# Substitutions in a minibinder against a Betaproteobacteria acylphosphatase

The target was acylphosphatase from Betaproteobacteria.

Target sequence: MNSVLEARRLVISGQVQGVSFRAAMVTEARRHGARGWVRNLTGGQVEAVIGGSGETVALMIAWARRGPPAALVTQVLVEEAQPEALTDYEHFIQIASL

Starting minibinder: MLTFLEFLLEANISESDFDIIADMAKEFKELGLSAKSFKKSLKKFVKARYGKKAGDLVDKIDDKSAEKFFNFSDKEIKKFKKEFLKKSNQ

Structure prediction before any mutation:
């Protein structure tokens, strides 16, 4: 298993809850070997931490700016994240909403 | 060999997937990744969505054409997208 070289935290705003965003993101992460998690936030955003090769992380960010067909993404804030936080994540999963 | 535009037309890339591909190039550049790395990841992306035959078309893209697309500014991407959509609708 390749080591996680990059990690990013995303906060995704717009009409992004109730549109299958999290499920679609899990599907895309599986296709491309990304690790991490995704959840809803109380304010209506979707939050994710994505880990993998730089190529995988870049692809997932590009995908997140569009989201699934029903979503209307207005902003994606991208922040550095620590790859160490994803060491125990072998896959990309939904976690409990906040 | 194919130009990047010819590849998009031959593989029948959708408008929404074009937008993802253009954003991939921007994110690759922001992370300091190369045009060669972008082309490799593009093959995986296209194969996953359009099948092996379409993914194999990525290998036929002229490297200079792929590098040119990779280095497009936002303005150049918008102009290129208009040309792509016009030709794909004909």

All structures and changes in binding described here were computed, and none was checked by experiment.

## 1. I to V at position 20

In the binder's second helix, I20 rested against target W63 and R66. Valine was predicted to impair binding, and the candidate could not be placed reliably on the target. Being one carbon shorter, valine may have covered the tryptophan less well.

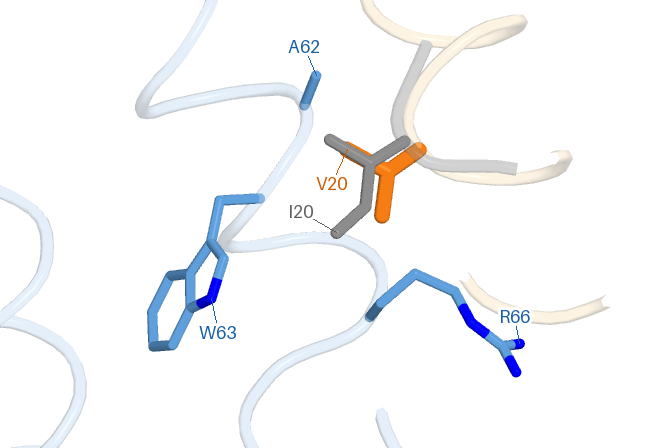
I to V at position 20 beside target A62, W63 and R66, with the old side chain gray, the new one orange and target residues blue. The close-ups each come from a single predicted structure, whose polar contacts are dashed; the text goes by what most predictions agree on, which may be fewer bonds.

## 2. D to P at position 19

Binder D19, in the same helix, touched target R66. The proline candidate was expected to be a weaker binder, and its position was uncertain. Proline lacks a backbone NH and may have distorted the helix, besides removing a negative charge beside arginine.

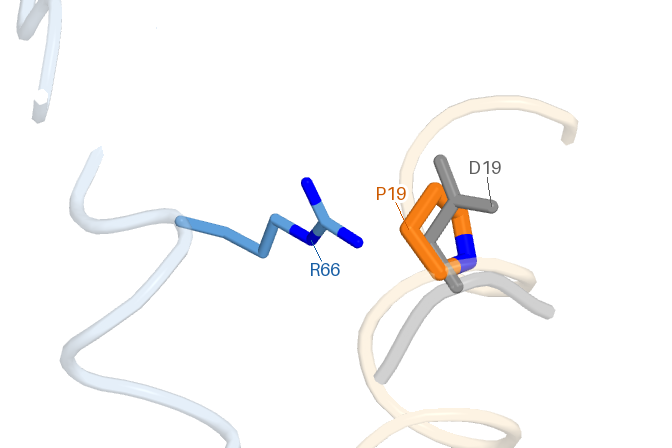
D to P at position 19, with target R66.

## 3. L to M at position 31, L to Q at 33, R to N at 49

Binder L31 met target A58, while loop residue L33 lay against target G54 and E55. In the binder's third helix, R49 formed a salt bridge with target E28 but sat near the like-charged target R31. The combination scored below the starting design, with no dependable binding arrangement. Losing the loop leucine or the salt bridge could have mattered, but the effects were inseparable.

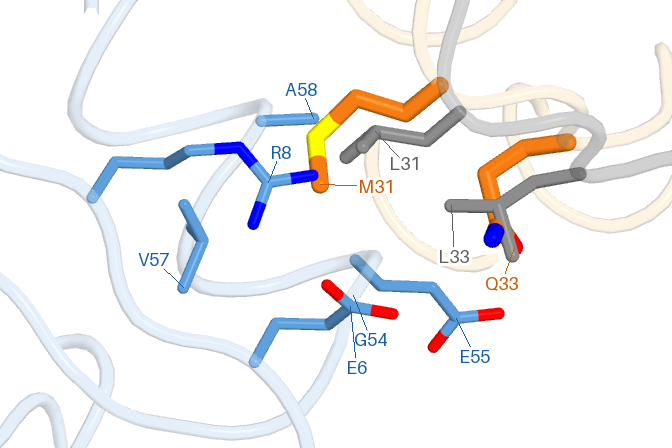
L to M at position 31 and L to Q at 33, with target G54, E55, V57 and A58.

## 4. S to L at position 41

S41, in the binder's third helix, only grazed target E55. Leucine was predicted to bind worse and left the docking unresolved. Its bulk may have crowded this site.

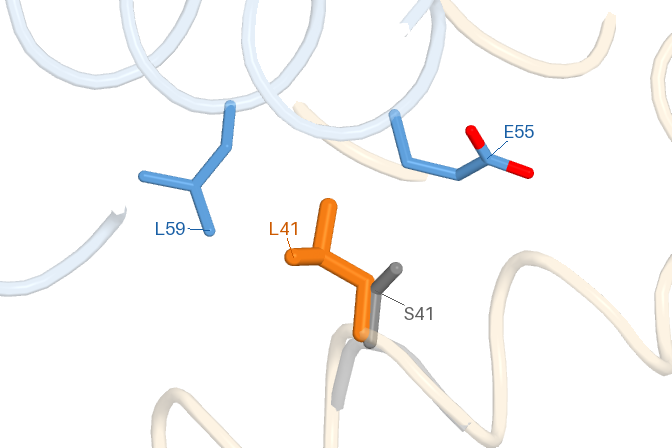
S to L at position 41, overlaid on the earlier pose near target E55 and L59.

## 5. S to R at position 16, D to V at 23, E to Q at 27

Along the binder's second helix, S16 had no lasting partner and D23 touched target A62. E27 lay across target A58, I61 and A62 and formed a salt bridge with R65. Together the substitutions were predicted to be damaging, and no clear complex emerged. Removing acids and adding arginine plausibly suited the target's R65 and R66 poorly.

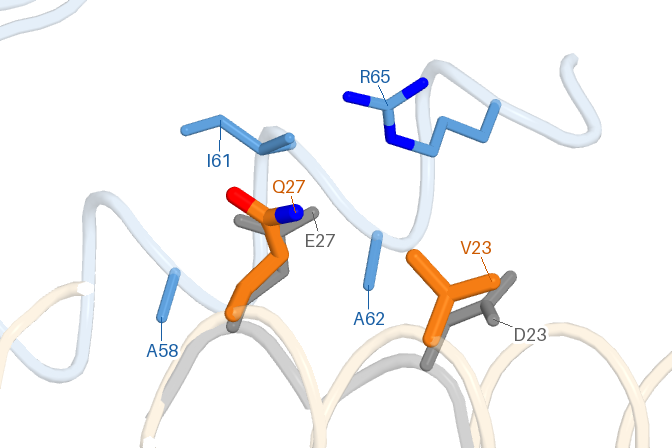
E to Q at position 27 and D to V at 23, with target A58, I61, A62 and R65.

## 6. D to W at position 19, E to R at 27, L to D at 31

Binder D19 touched target R66, E27 paired with target R65, and L31 covered target A58. This candidate scored below the starting design and had no trustworthy placement. Arginine facing arginine, or aspartate against a nonpolar surface, could have been responsible, as could the bulky tryptophan.

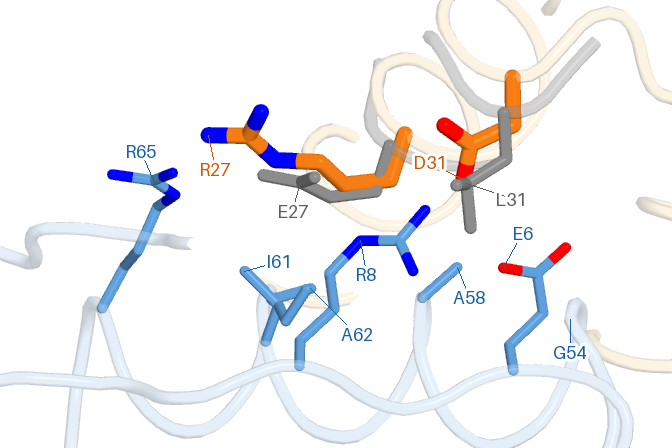
E to R at position 27 and L to D at 31, overlaid on the earlier pose near target A58, I61 and R65.

## 7. D to N at position 23, E to K at 27, L to V at 33

Binder D23 met target A62, E27 bridged to target R65, and L33 touched target G54 and E55. The set was predicted to impair binding, with the geometry left in doubt. Lysine may have been repelled by R65, although no substitution was isolated.

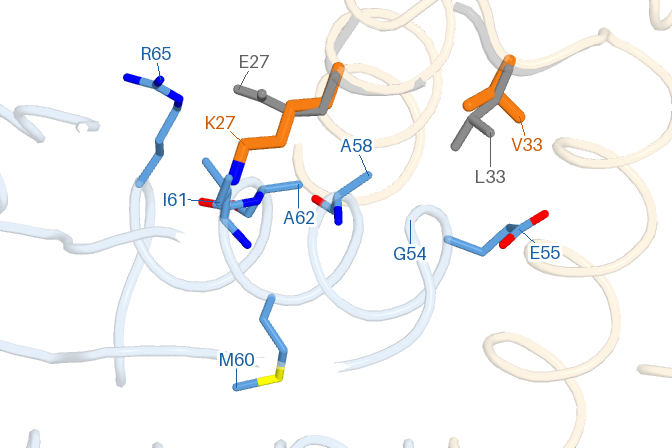
E to K at position 27 and L to V at 33, overlaid on the earlier pose near target G54, E55 and R65.

## 8. M to K at position 24

M24, in the binder's second helix, nestled against target L59 and A62. Lysine was expected to make a weaker binder and gave no settled complex. Burying a charge against these nonpolar residues was probably costly.

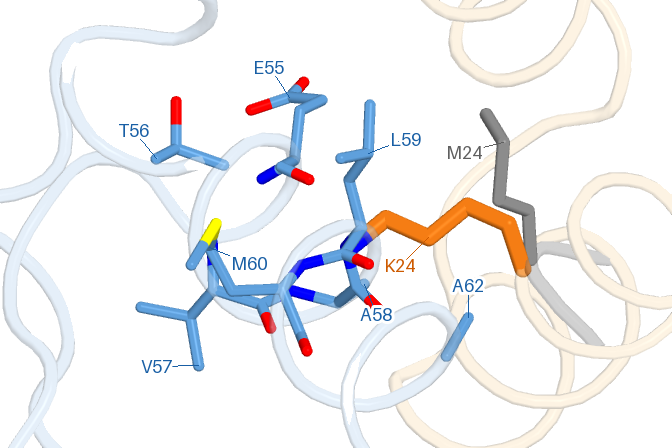
M to K at position 24, overlaid on the earlier pose near target L59 and A62.

## 9. F to M at position 28

A helical turn further on, binder F28 lay against target E55 and A58. Methionine was predicted to bind worse, and its contacts could not be established. A flexible chain may have been a poor replacement for the flat, rigid ring.

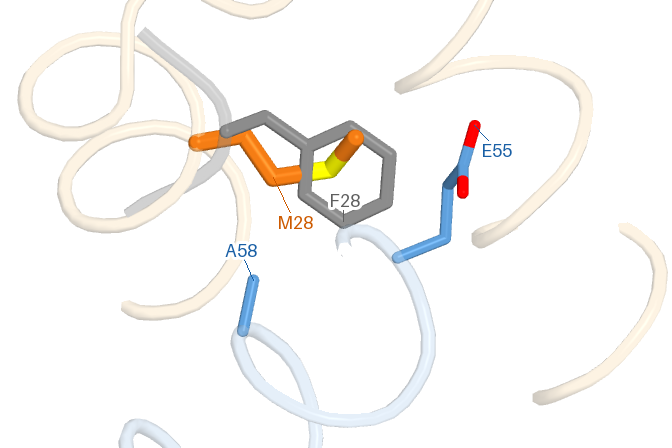
F to M at position 28, with target E55 and A58.

## 10. L to V at position 31

Binder L31, toward the end of the second helix, touched target A58. The valine candidate scored below the starting design and lacked a well-defined placement. Valine probably had too little reach, and it also favors helices less than leucine does.

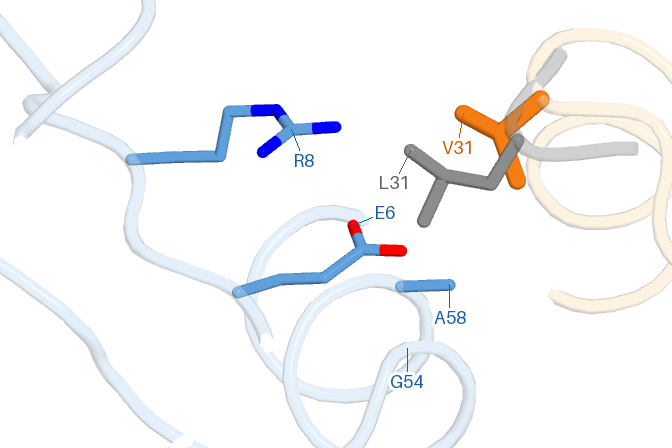
L to V at position 31, with target G54 and A58.

## 11. L to R at position 33

The binder's loop residue L33 covered target G54 and E55. Arginine was predicted to be damaging, and the model of the complex was unreliable. Any attraction to E55 apparently failed to make up for the leucine's nonpolar fit.

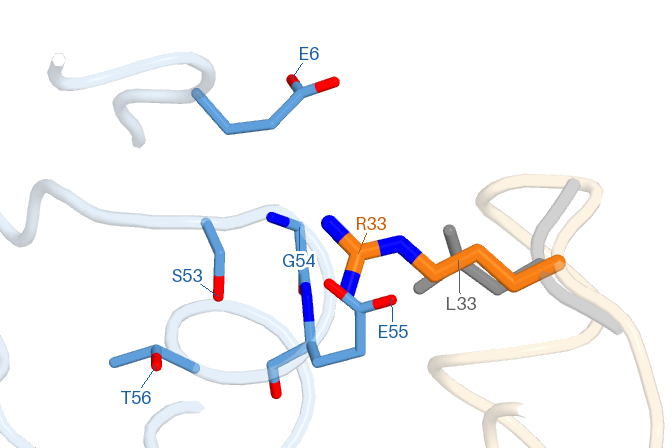
L to R at position 33, overlaid on the earlier pose near target G54 and E55.

## 12. L to M at position 31

Here binder L31, in contact with target A58, was the only residue changed. Methionine was predicted to improve binding greatly, and this candidate became the best design so far.

M31 reached target G54 and V57 as well as A58, suggesting that a long, unbranched nonpolar chain fitted this surface better. Elsewhere, binder I20 gained contact with target A62, while binder S37 lost its hydrogen bond to E55 and binder F45 lost contact with L59. Candidate 3 had also carried M31, so its accompanying substitutions had probably masked the benefit.

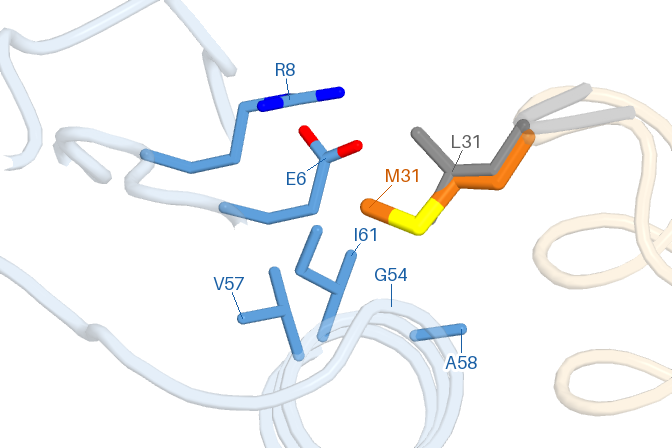
L to M at position 31, with target G54, V57 and A58.

## 13. E to D at position 27

In the M31 design, binder E27 spanned target A58, I61 and A62 and paired with R65. Aspartate was predicted to bind far worse and yielded no credible docking. The charge was unchanged, so glutamate's extra length probably mattered, both for reaching R65 and for covering the helix beneath.

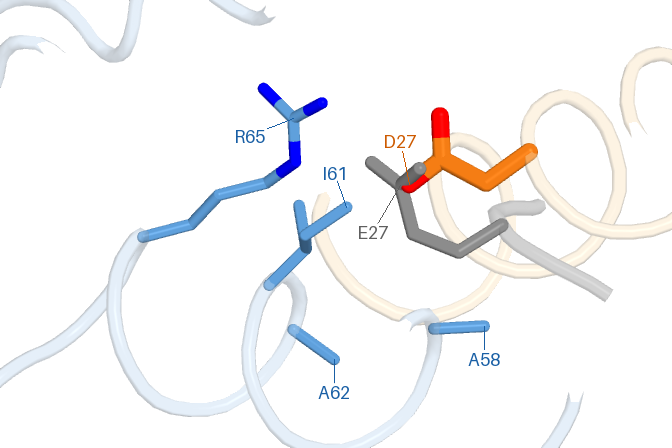
E to D at position 27, with target A58, I61, A62 and R65.

## 14. F to Y at position 28

Binder F28 still lay against target E55 and A58. With tyrosine, the candidate scored far below the best design so far, and its placement was uncertain. The added hydroxyl may have been hard to accommodate.

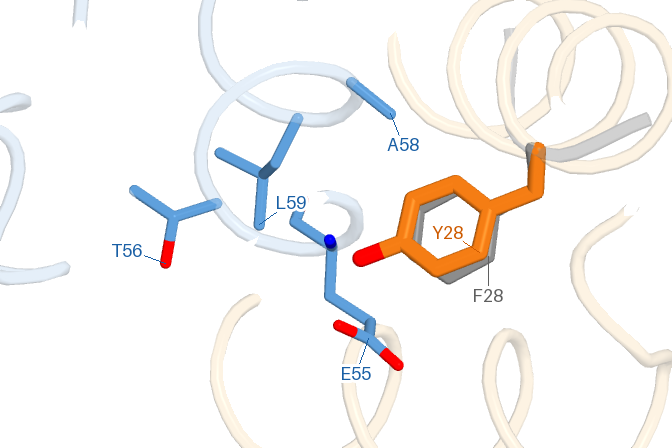
F to Y at position 28, overlaid on the earlier pose near target E55, A58 and L59.

## 15. S to H at position 16

S16, early in the binder's second helix, made no persistent contact with the target. The histidine candidate was expected to be a much stronger binder and was carried forward, now holding both H16 and M31.

H16 leaned against target R66 and hydrogen-bonded to the backbone of G67. Its larger, polar ring probably extended the interface to a loop that serine could not reach. Binder F45 regained contact with target L59, while binder I20 lost contact with A62.

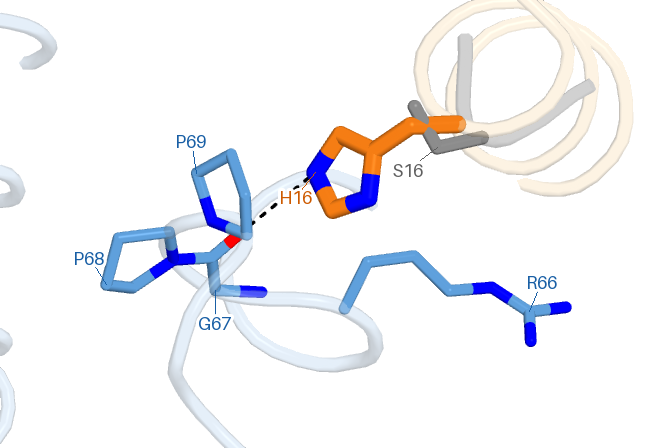
S to H at position 16, with target R66, G67, P68 and P69.

## 16. F to Y at position 28

Tyrosine was next tried with H16 present, replacing the binder phenylalanine that touched target E55 and A58. It was predicted to be strongly damaging.

Y28 kept those contacts and added a hydrogen bond to the E55 backbone, but binder F45 lost contact with target L59. Fitting the hydroxyl may have disturbed nearby packing, which illustrates that an extra hydrogen bond need not be a net gain.

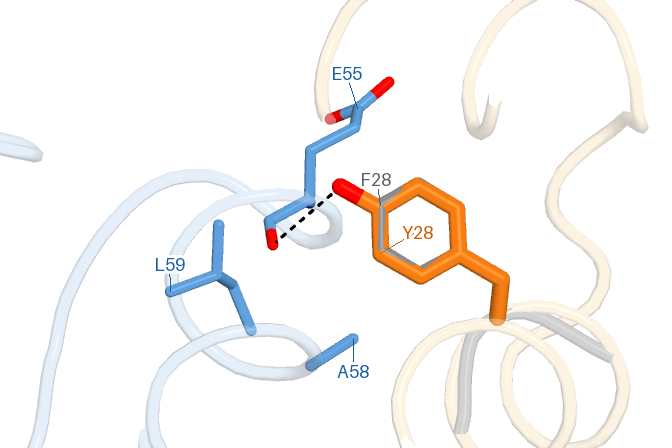
F to Y at position 28, with target E55, A58 and L59.

## 17. F to E at position 45

F45, in the binder's third helix, rested against target L59. Glutamate was predicted to impair binding severely. E45 hydrogen-bonded to target H32 but sat close to target E28. Repulsion between the acids, together with the lost nonpolar contact, probably outweighed the new bond.

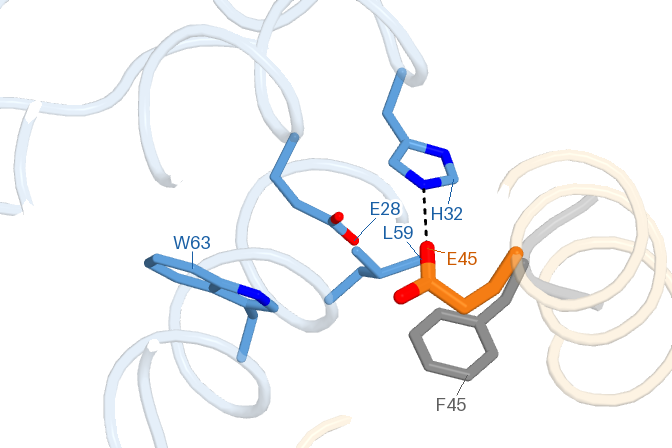
F to E at position 45, with target E28, H32, L59 and W63.

## 18. S to T at position 41, A to S at 48, Y to K at 50

In the binder's third helix, S41 brushed target E55 and L59, A48 touched target R31, and Y50 had no regular partner. The combination was predicted to be advantageous and became the best design so far.

T41 settled against target L59, S48 only skimmed target R31 and H32, and K50 made no steady contact. Binder I20 regained target A62, and binder S37 came to rest against E55. Threonine's methyl may have filled a gap too small for the leucine of candidate 4, but no single substitution could be credited.

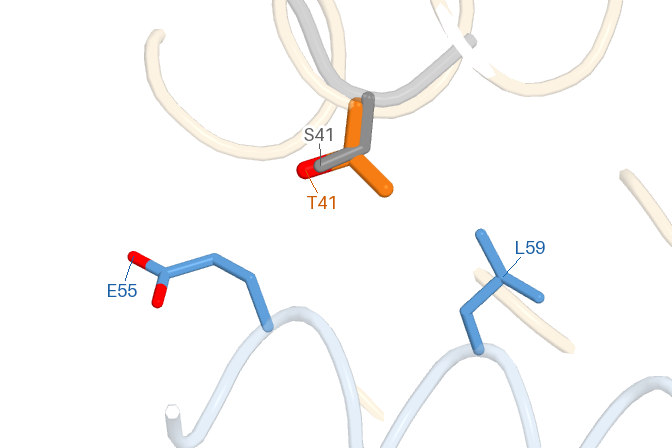
S to T at position 41, with target E55 and L59.

## 19. L to K at position 33

Binder L33 still covered target G54 and E55 from the loop. Lysine was expected to give a far weaker binder. K33 touched the same residues without forming a salt bridge, and binder S37 lost contact with E55. These contacts hardly explained so large a drop, though the arginine result also suggested that positive charge was unwelcome here.

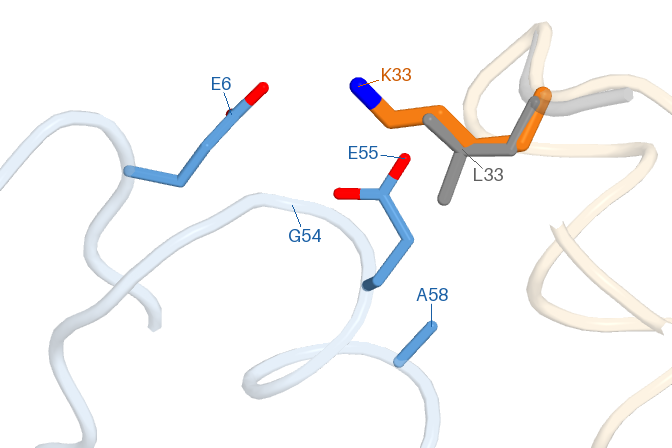
L to K at position 33, with target G54 and E55.

## The final design and what the target favors

Candidate 18 was the best overall, carrying H16, M31, T41, S48 and K50. It was predicted to bind far better than the start, with a confidently modelled interface.

Final sequence: MLTFLEFLLEANISEHDFDIIADMAKEFKEMGLSAKSFKKTLKKFVKSRKGKKAGDLVDKIDDKSAEKFFNFSDKEIKKFKKEFLKKSNQ

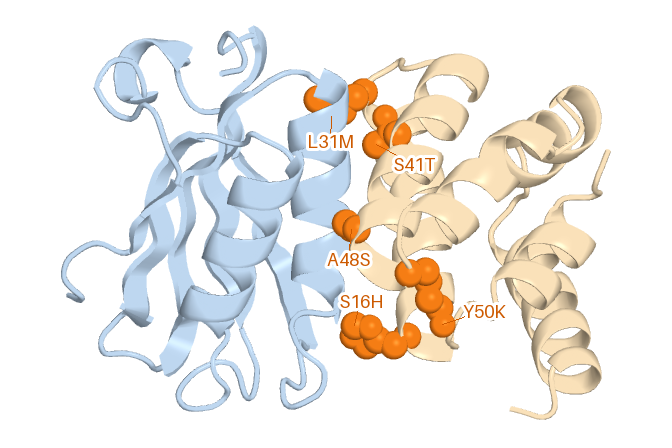
The final complex, with the target pale blue, the binder pale orange and side chains that differ from the start as orange spheres.

The predictions favored a binder helix lying along the target helix from G54 to R66. Its nonpolar contacts came from isoleucine at binder position 20, methionine at 24, phenylalanine at 28 and leucine at loop position 33. Methionine suited position 31 better than leucine or valine, and in the final model it reached target E6, G54, V57 and A58.

Toward the target's arginines, the models favored acids: binder E27 paired with R65, and D19 and D23 formed salt bridges with R66 in the final complex. Histidine at binder position 16 added a hydrogen bond to the target's G67 backbone. In the third helix, the favored design had a small threonine at 41 against target L59, kept phenylalanine at 45, and paired R49 with target E28.

The predictions argued against charges at binder positions 24, 33 and 45, proline at 19, leucine at 41, and shorter side chains at 20, 27 and 31. At position 28, both methionine and tyrosine were disfavored. Even conservative substitutions often scored worse, suggesting that this surface rewarded exact length and shape as well as matching chemistry.